Client: The target is a putative toxin-antitoxin system antitoxin component, TIGR02293 family, from Reichenbachiella, possibly just one domain of it.

Target sequence: MNSRTWFNKRNISFNYANYFVHLCMAYKTSEILNLIHDPAIRYQKAHEGITKLDFLAVVSMTGMNLKEFSNLLPVTRRTLEKVKDKELINASVSDRILQIAALYQYGEEVLGSIPAFQSWLKSDLLALANKKPYDFLSNSTGLSLVEDLLGRIEHGVYS

Starting minibinder: PSMKQKLEMTGDMIQDVVDENPDIDDADEKAEMVRQRLAASPDFTPRDVRSLTRRALRFLRAMQ

This is the structural model for those sequences.
């Protein structure tokens, strides 16, 4: 085994070439994103764990970068990079990723587009004592709070 | 080359730029390096260069 082969294997964290092609060839988000609006399916997929490609599809759908999205998770970006392409992300982290994905899909439905939802997430709301909904996305309680706010908008209880 | 082959070639250029420049974090700078490689290749029309560079930039920003 020559030293070039050894260093290549140790120094490659993401397969950028494969991920670029995969994300470009998929007009729609990954199959998992088409199914996660159903809470029972979301629970099952979180329990099984999701792949890194599924995770990257979620990141792409939200319009965040890996640094921003990883800040919402109980693990570092480096920890996620170390997951092999054929391995599943652990259930706890997968559950959080899918919760965020489901919230973004709901926000898109209620507010009309992902950019509109992102803009709303970053706005100061009187209902939150002039805090941003975005500041609540780092745990399950906060995600439920933001989901409830979207429900009020959707059903006309906006006051 | 087909659209799929052009995407695969662009993905390889992205990988090379990232691997060759571990100290560069800026997505726009890396995307410009990808654009230069695309523009230097006879396999890509000017329209291809614009379109694939835009896709590469979006991808590189997401991977930051």

Consultant: Every structure and outcome here comes from computer prediction, with nothing measured in an experiment.

Client: What does F59Y do to the binder?

Consultant: The modelled interface deteriorates. Phe59, in the binder's third helix, rests against the target's Tyr16, Tyr19, Phe20 and Leu23. The tyrosine variant cannot be placed reliably, perhaps because this tight, mostly nonpolar site has no room for a hydroxyl. The starting design remains the parent, the best so far, on which each new mutation is made.

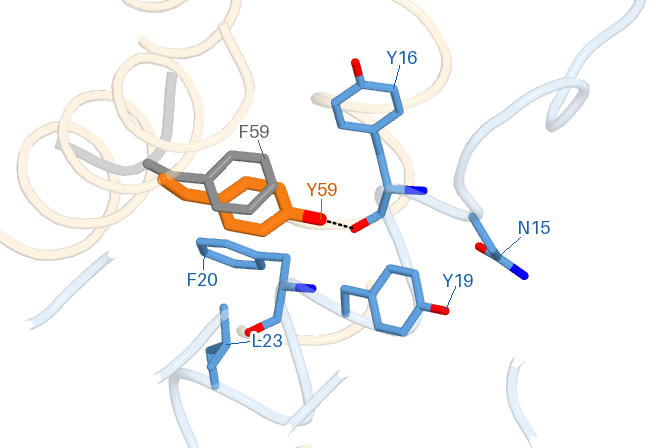
F59Y beside target Tyr16, Tyr19, Phe20 and Leu23, with the old side chain gray, the new one orange and target residues blue. In every panel, a dashed line is a polar contact in that particular model; a bond that most other predictions lack is treated as absent in the text.

Client: How about L7D+R61A?

Consultant: The modelled interface deteriorates sharply, leaving the binder's position uncertain. Leu7, in its first helix, covers target Phe20, Cys24 and Met25, while Arg61, in the third, only grazes target Asn65. Putting a charge on that greasy patch is the likelier problem, but the two mutations cannot be separated.

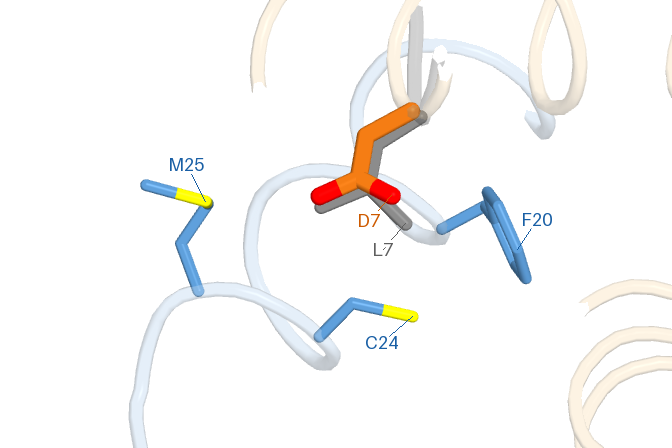
L7D overlaid on the parent's pose, near target Phe20, Cys24 and Met25.

Client: And R55D?

Consultant: The modelled interface deteriorates, and no dependable arrangement emerges. The binder's Arg55, in the third helix, lies against target Phe20 and Cys24. Arginine's long chain can cover nonpolar surface, which a short, charged aspartate probably cannot.

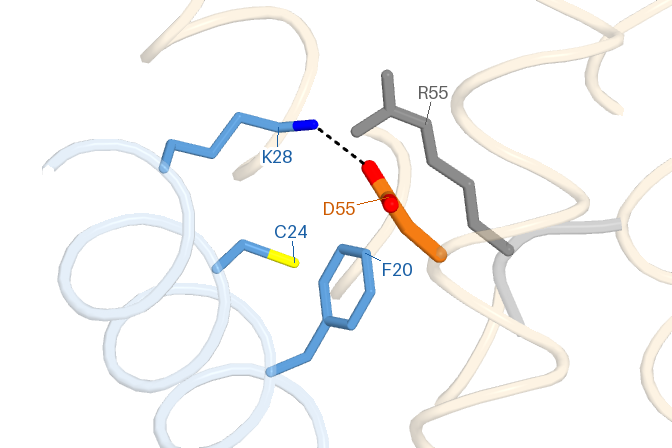
R55D with target Phe20, Cys24 and Lys28.

Client: What happens with A62S?

Consultant: This also makes the modelled interface deteriorate. Ala62, near the end of the binder's third helix, forms a backbone hydrogen bond with target Leu66. Serine could do the same, so that contact does not explain the uncertain docking. Its polarity or weaker preference for helices may be responsible.

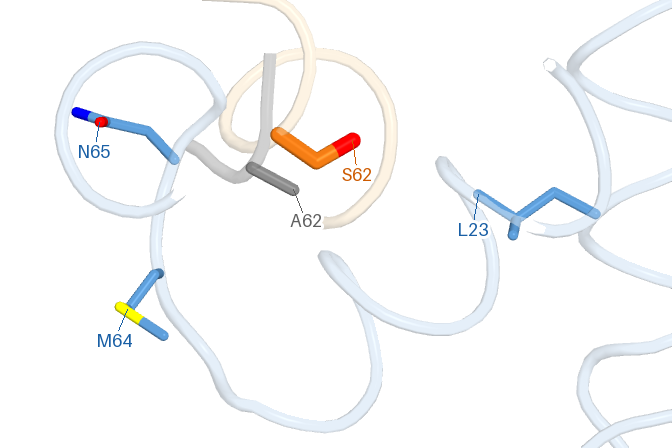
A62S with target Leu23, Met64 and Asn65.

Client: What about I14W?

Consultant: The modelled interface deteriorates badly. Ile14, in the binder's first helix, fits against target Tyr16 and Phe20. The variant has no trustworthy placement, which suggests that tryptophan's double ring is too bulky for the space.

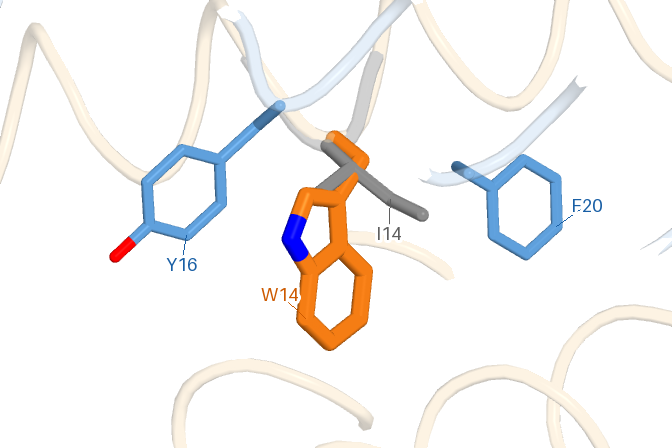
I14W superimposed on the parent's pose, beside target Tyr16 and Phe20.

Client: How does M63F fare?

Consultant: The modelled interface deteriorates. Met63 closes the binder's third helix, touching target Phe14, Tyr16 and Leu66 while its backbone hydrogen-bonds to Arg77. With phenylalanine the complex is poorly defined; a rigid ring may fail to fit where methionine can bend.

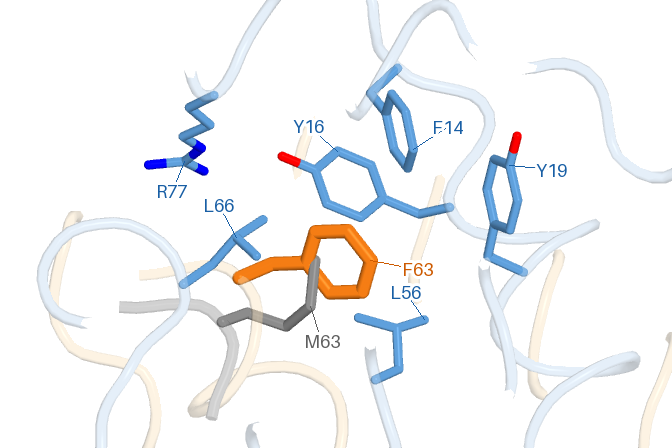
M63F among target Phe14, Tyr16, Tyr19, Leu56, Leu66 and Arg77.

Client: What comes of V18Y+Q64W?

Consultant: The modelled interface deteriorates greatly, with no clear docking. Val18, in the binder's first helix, touches target Tyr16. Its terminal Gln64 leans on target Asn65 and hydrogen-bonds through its backbone to Leu66, Lys67 and Arg77. Either large ring could crowd these contacts, so the blame cannot be assigned.

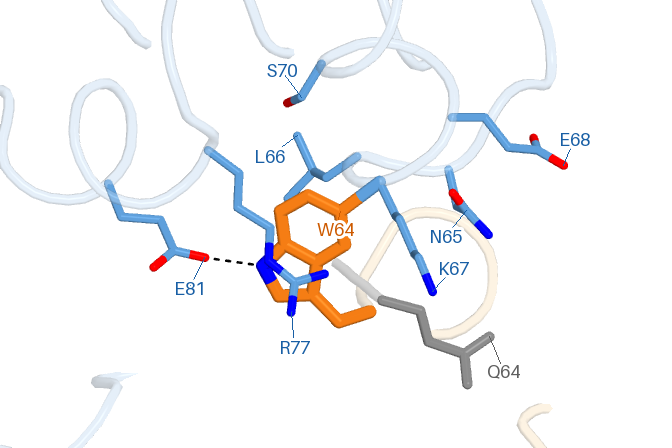
Q64W with target Asn65, Leu66, Lys67 and Arg77.

Client: And Q15H?

Consultant: The modelled interface deteriorates. Gln15, in the binder's first helix, touches target Tyr16 and hydrogen-bonds to the backbone of Tyr16 and Ala17. The histidine variant's placement is doubtful, possibly because its ring cannot reach those groups as a flexible side chain does. The parent is still the starting design.

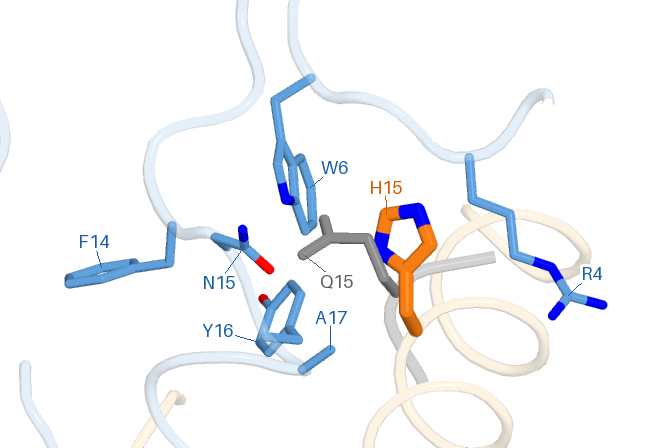
Q15H near target Phe14, Asn15, Tyr16 and Ala17.

Client: What does Q15E+R61Y give?

Consultant: The modelled interface improves greatly, and this becomes the parent. The binder's Glu15 keeps the hydrogen bond to target Ala17's backbone and now lies against Ser13, Phe14 and Ala17. A carboxylate suits the exposed backbone NH groups at the start of a helix.

Where Arg61 only brushed target Asn65, Tyr61 rests on Met64 and Asn65 and hydrogen-bonds to Glu68. The binder's Ile14 loses touch with target Tyr16. Both mutations make plausible contributions, and neither can take the credit alone.

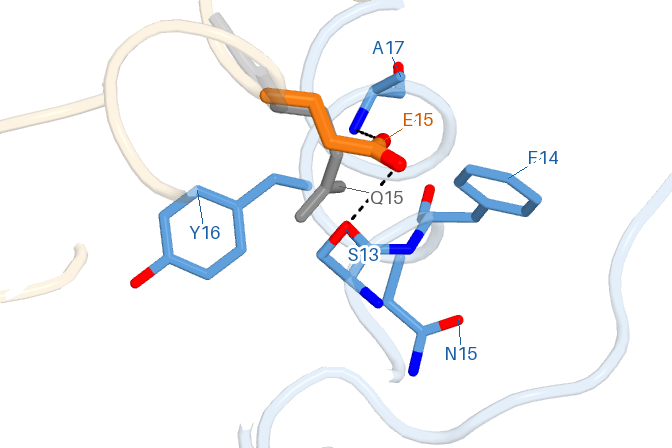
Q15E beside target Ser13, Phe14, Asn15, Tyr16 and Ala17.

Client: What about M63Q on that parent?

Consultant: The modelled interface deteriorates steeply. Here the binder's Met63 nestles among target Tyr16, Leu56 and Leu66. Glutamine is similar in length, yet the variant finds no convincing position, so its polar amide probably suits this oily pocket poorly.

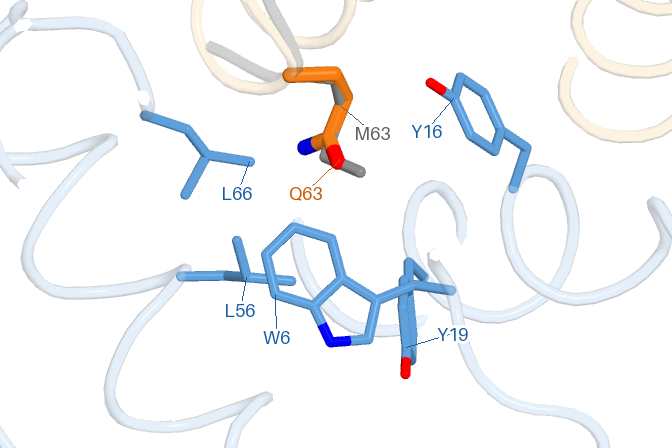
M63Q laid over the parent's pose, with target Tyr16, Tyr19, Leu56 and Leu66.

Client: And Y61L?

Consultant: The modelled interface deteriorates a great deal, and the docking becomes unreliable. Leucine lacks both the flat ring that the binder's Tyr61 lays on target Met64 and Asn65 and the hydroxyl available to Glu68. Hydrophobicity alone appears insufficient here.

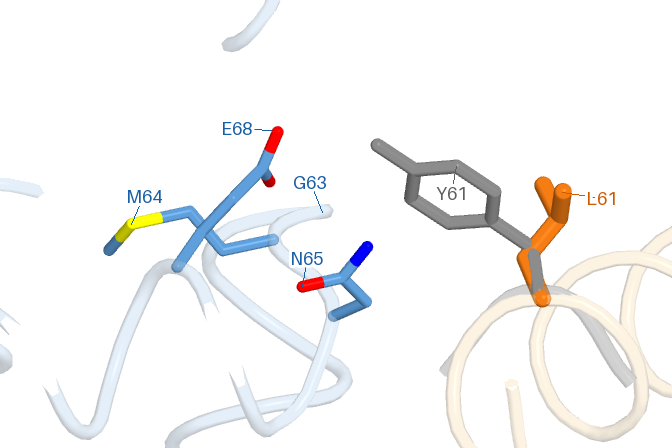
Y61L with target Gly63, Met64, Asn65 and Glu68.

Client: How does M63N turn out?

Consultant: Again the modelled interface deteriorates severely, without a settled arrangement. Asparagine is polar and shorter than the binder's methionine, so it would probably leave the pocket at target Tyr16, Leu56 and Leu66 underfilled. Taken with glutamine and phenylalanine, this points to a need for something both nonpolar and flexible.

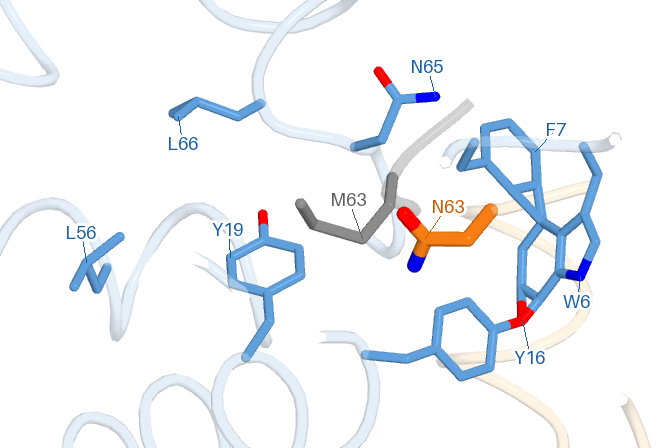
M63N among target Tyr16, Tyr19, Leu56 and Leu66.

Client: What is the effect of I14F?

Consultant: The modelled interface deteriorates sharply. In this parent, the binder's Ile14 leans on target Phe20. Phenylalanine, like tryptophan earlier, leaves the complex ill defined, suggesting that the position has too little room for an aromatic ring.

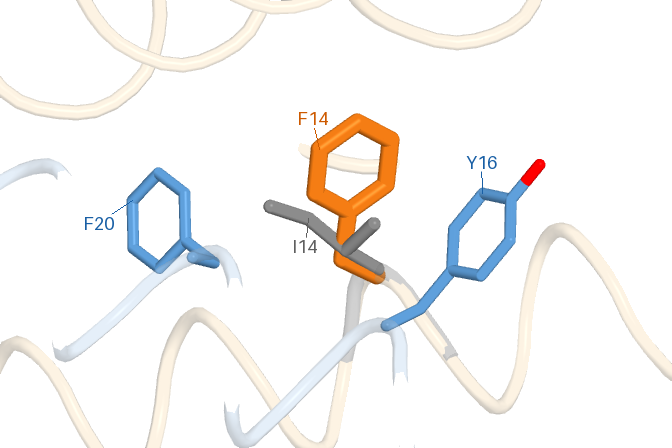
I14F overlaid on the parent's pose, next to target Tyr16 and Phe20.

Client: And R58E?

Consultant: The modelled interface deteriorates heavily, and the binder's placement is unclear. Arg58, in its third helix, makes only glancing contact with target Ser60, too little to explain the loss. Reversing the charge may upset the local electrostatics. Q15E+R61Y remains the parent.

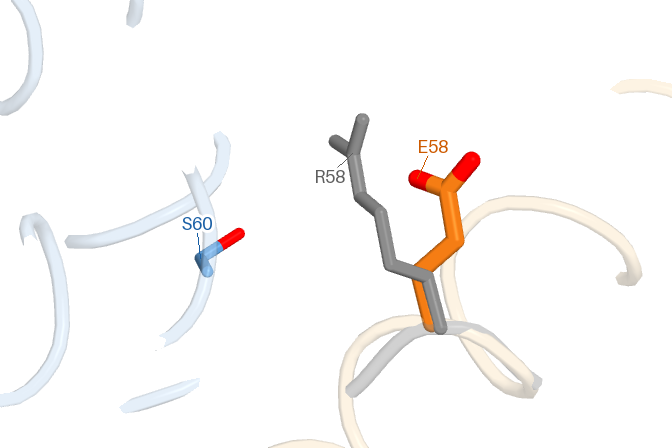
R58E superimposed on the parent's pose, near target Ser60.

Client: What does L7F do?

Consultant: The modelled interface improves, so the mutation is kept. The binder's Phe7 retains leucine's contacts with target Cys24 and Met25 but gives up Phe20. A ring may pair well with those sulfur-containing side chains. Further along the helix, binder Glu15 gains a hydrogen bond to target Tyr16's backbone and Val18 reaches target Ile12 and Ser13, so some benefit may come from the helix settling differently.

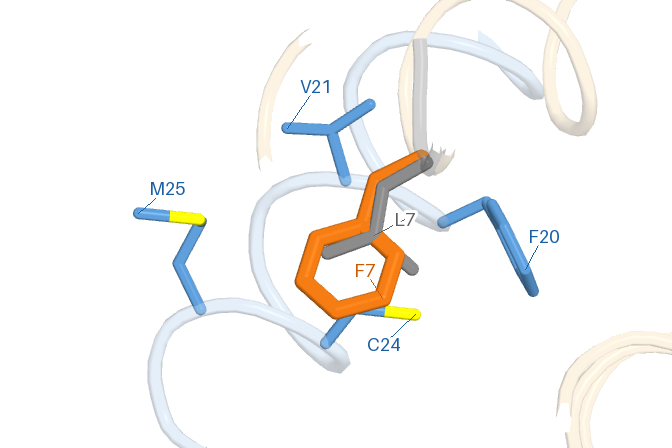
L7F with target Phe20, Val21, Cys24 and Met25.

Client: How about A62M?

Consultant: The modelled interface improves, giving a new parent. The binder's Met62 keeps alanine's backbone hydrogen bond to target Leu66 and adds packing against Leu23, Val59 and Ser60. It seems to fill a largely nonpolar hollow beyond the reach of alanine or serine. Meanwhile, binder Glu15 gains a backbone hydrogen bond to target Ser13, and Tyr61 parts from target Met64.

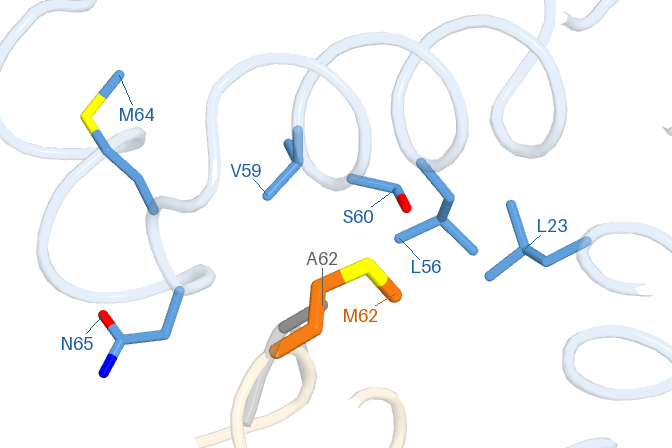
A62M among target Leu23, Leu56, Val59 and Ser60.

Client: What happens with Y61W?

Consultant: The modelled interface is essentially unchanged, and tyrosine stays. In this parent, binder Tyr61 rests only on target Asn65. Tryptophan spreads over Gly63, Met64 and Asn65, while binder Asp19 loses contact with target Asn11. Since tryptophan is tolerated where leucine was not, a flat ring may matter more than the hydroxyl.

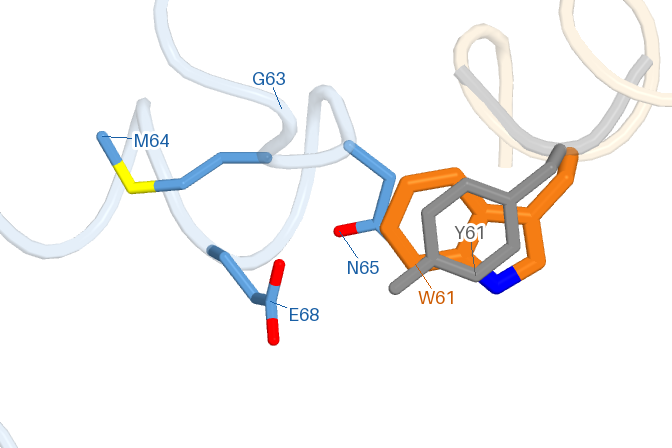
Y61W beside target Gly63, Met64, Asn65 and Glu68.

Client: And Q64R?

Consultant: The modelled interface deteriorates. The binder's Arg64 preserves the backbone hydrogen bonds to target Leu66 and Lys67 and adds one to Arg77, but loses glutamine's packing on Asn65. Binder Glu15 also loses its bond to target Ser13, and Asp19 its contact with Asn11. These losses, and perhaps a positive charge near target Lys67 and Arg77, seem to outweigh the gain.

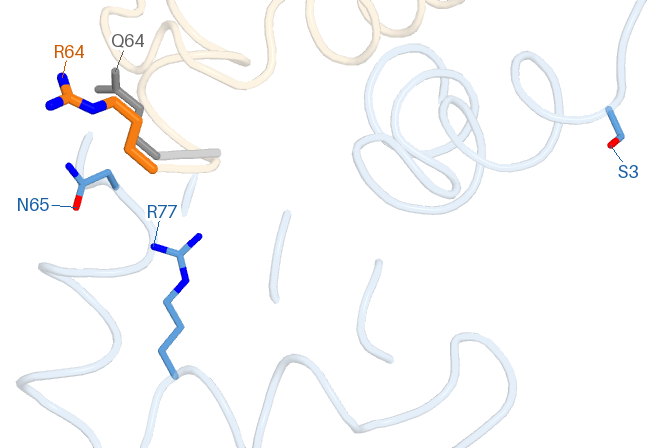
Q64R with target Ser3, Asn65 and Arg77.

Client: What about D25N+F59W?

Consultant: The modelled interface deteriorates sharply. Binder position 25, in a loop, has no lasting target contact with either residue. Trp59 meets the same target residues as Phe59: Tyr16, Tyr19, Phe20 and Leu23. However, binder Glu15 loses its bond to target Ser13, and Val18 separates from Ile12 and Ser13. The larger ring may push the first helix away, though an effect of D25N cannot be excluded.

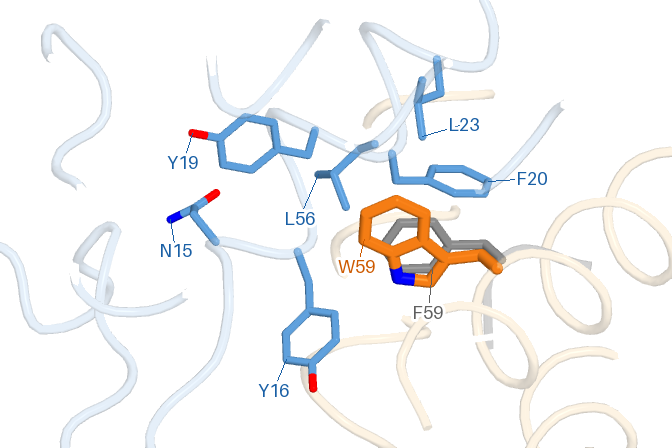
F59W among target Tyr16, Tyr19, Phe20 and Leu23.

Client: Which design comes out best overall?

Consultant: The one carrying L7F+Q15E+R61Y+A62M. Its modelled interface is greatly improved over the start and is predicted with confidence.

Final sequence: PSMKQKFEMTGDMIEDVVDENPDIDDADEKAEMVRQRLAASPDFTPRDVRSLTRRALRFLYMMQ

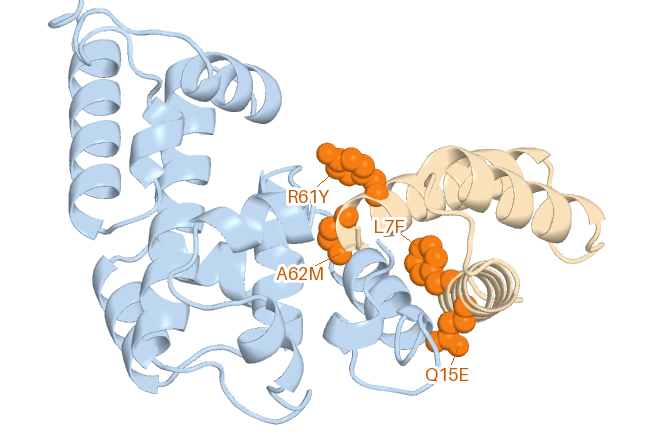
The whole final complex, with the target pale blue, the binder pale orange and side chains that differ from the start as orange spheres.

Client: So what does this target want from a binder?

Consultant: The predictions favor two helices covering the target's nonpolar face from Tyr16 to Met25, with side chains of closely matched size. On the binder, that means phenylalanine at 7 against target Cys24 and Met25, compact isoleucine at 14 and long arginine at 55 against Phe20, and phenylalanine at 59 among Tyr16, Tyr19, Phe20 and Leu23. Flexible, nonpolar methionines suit 62 and 63, reaching toward target Val59 and Leu66 respectively.

At the edges, they favor binder Glu15 and Asp19 hydrogen-bonding to the target's backbone between Ile12 and Ala17, Arg58 bonding to Ser60's backbone, and tyrosine or tryptophan at 61 over Asn65. The backbone of binder residues 62 and 64 pairs with target Leu66 and Lys67, with glutamine preferred at 64.

They disfavor aromatic rings at binder positions 14 and 63, histidine at 15, tyrosine and possibly tryptophan at 59, leucine at 61 and arginine at 64. They also argue against polar side chains at 62 and 63, and against acids at 55, 58 and probably 7.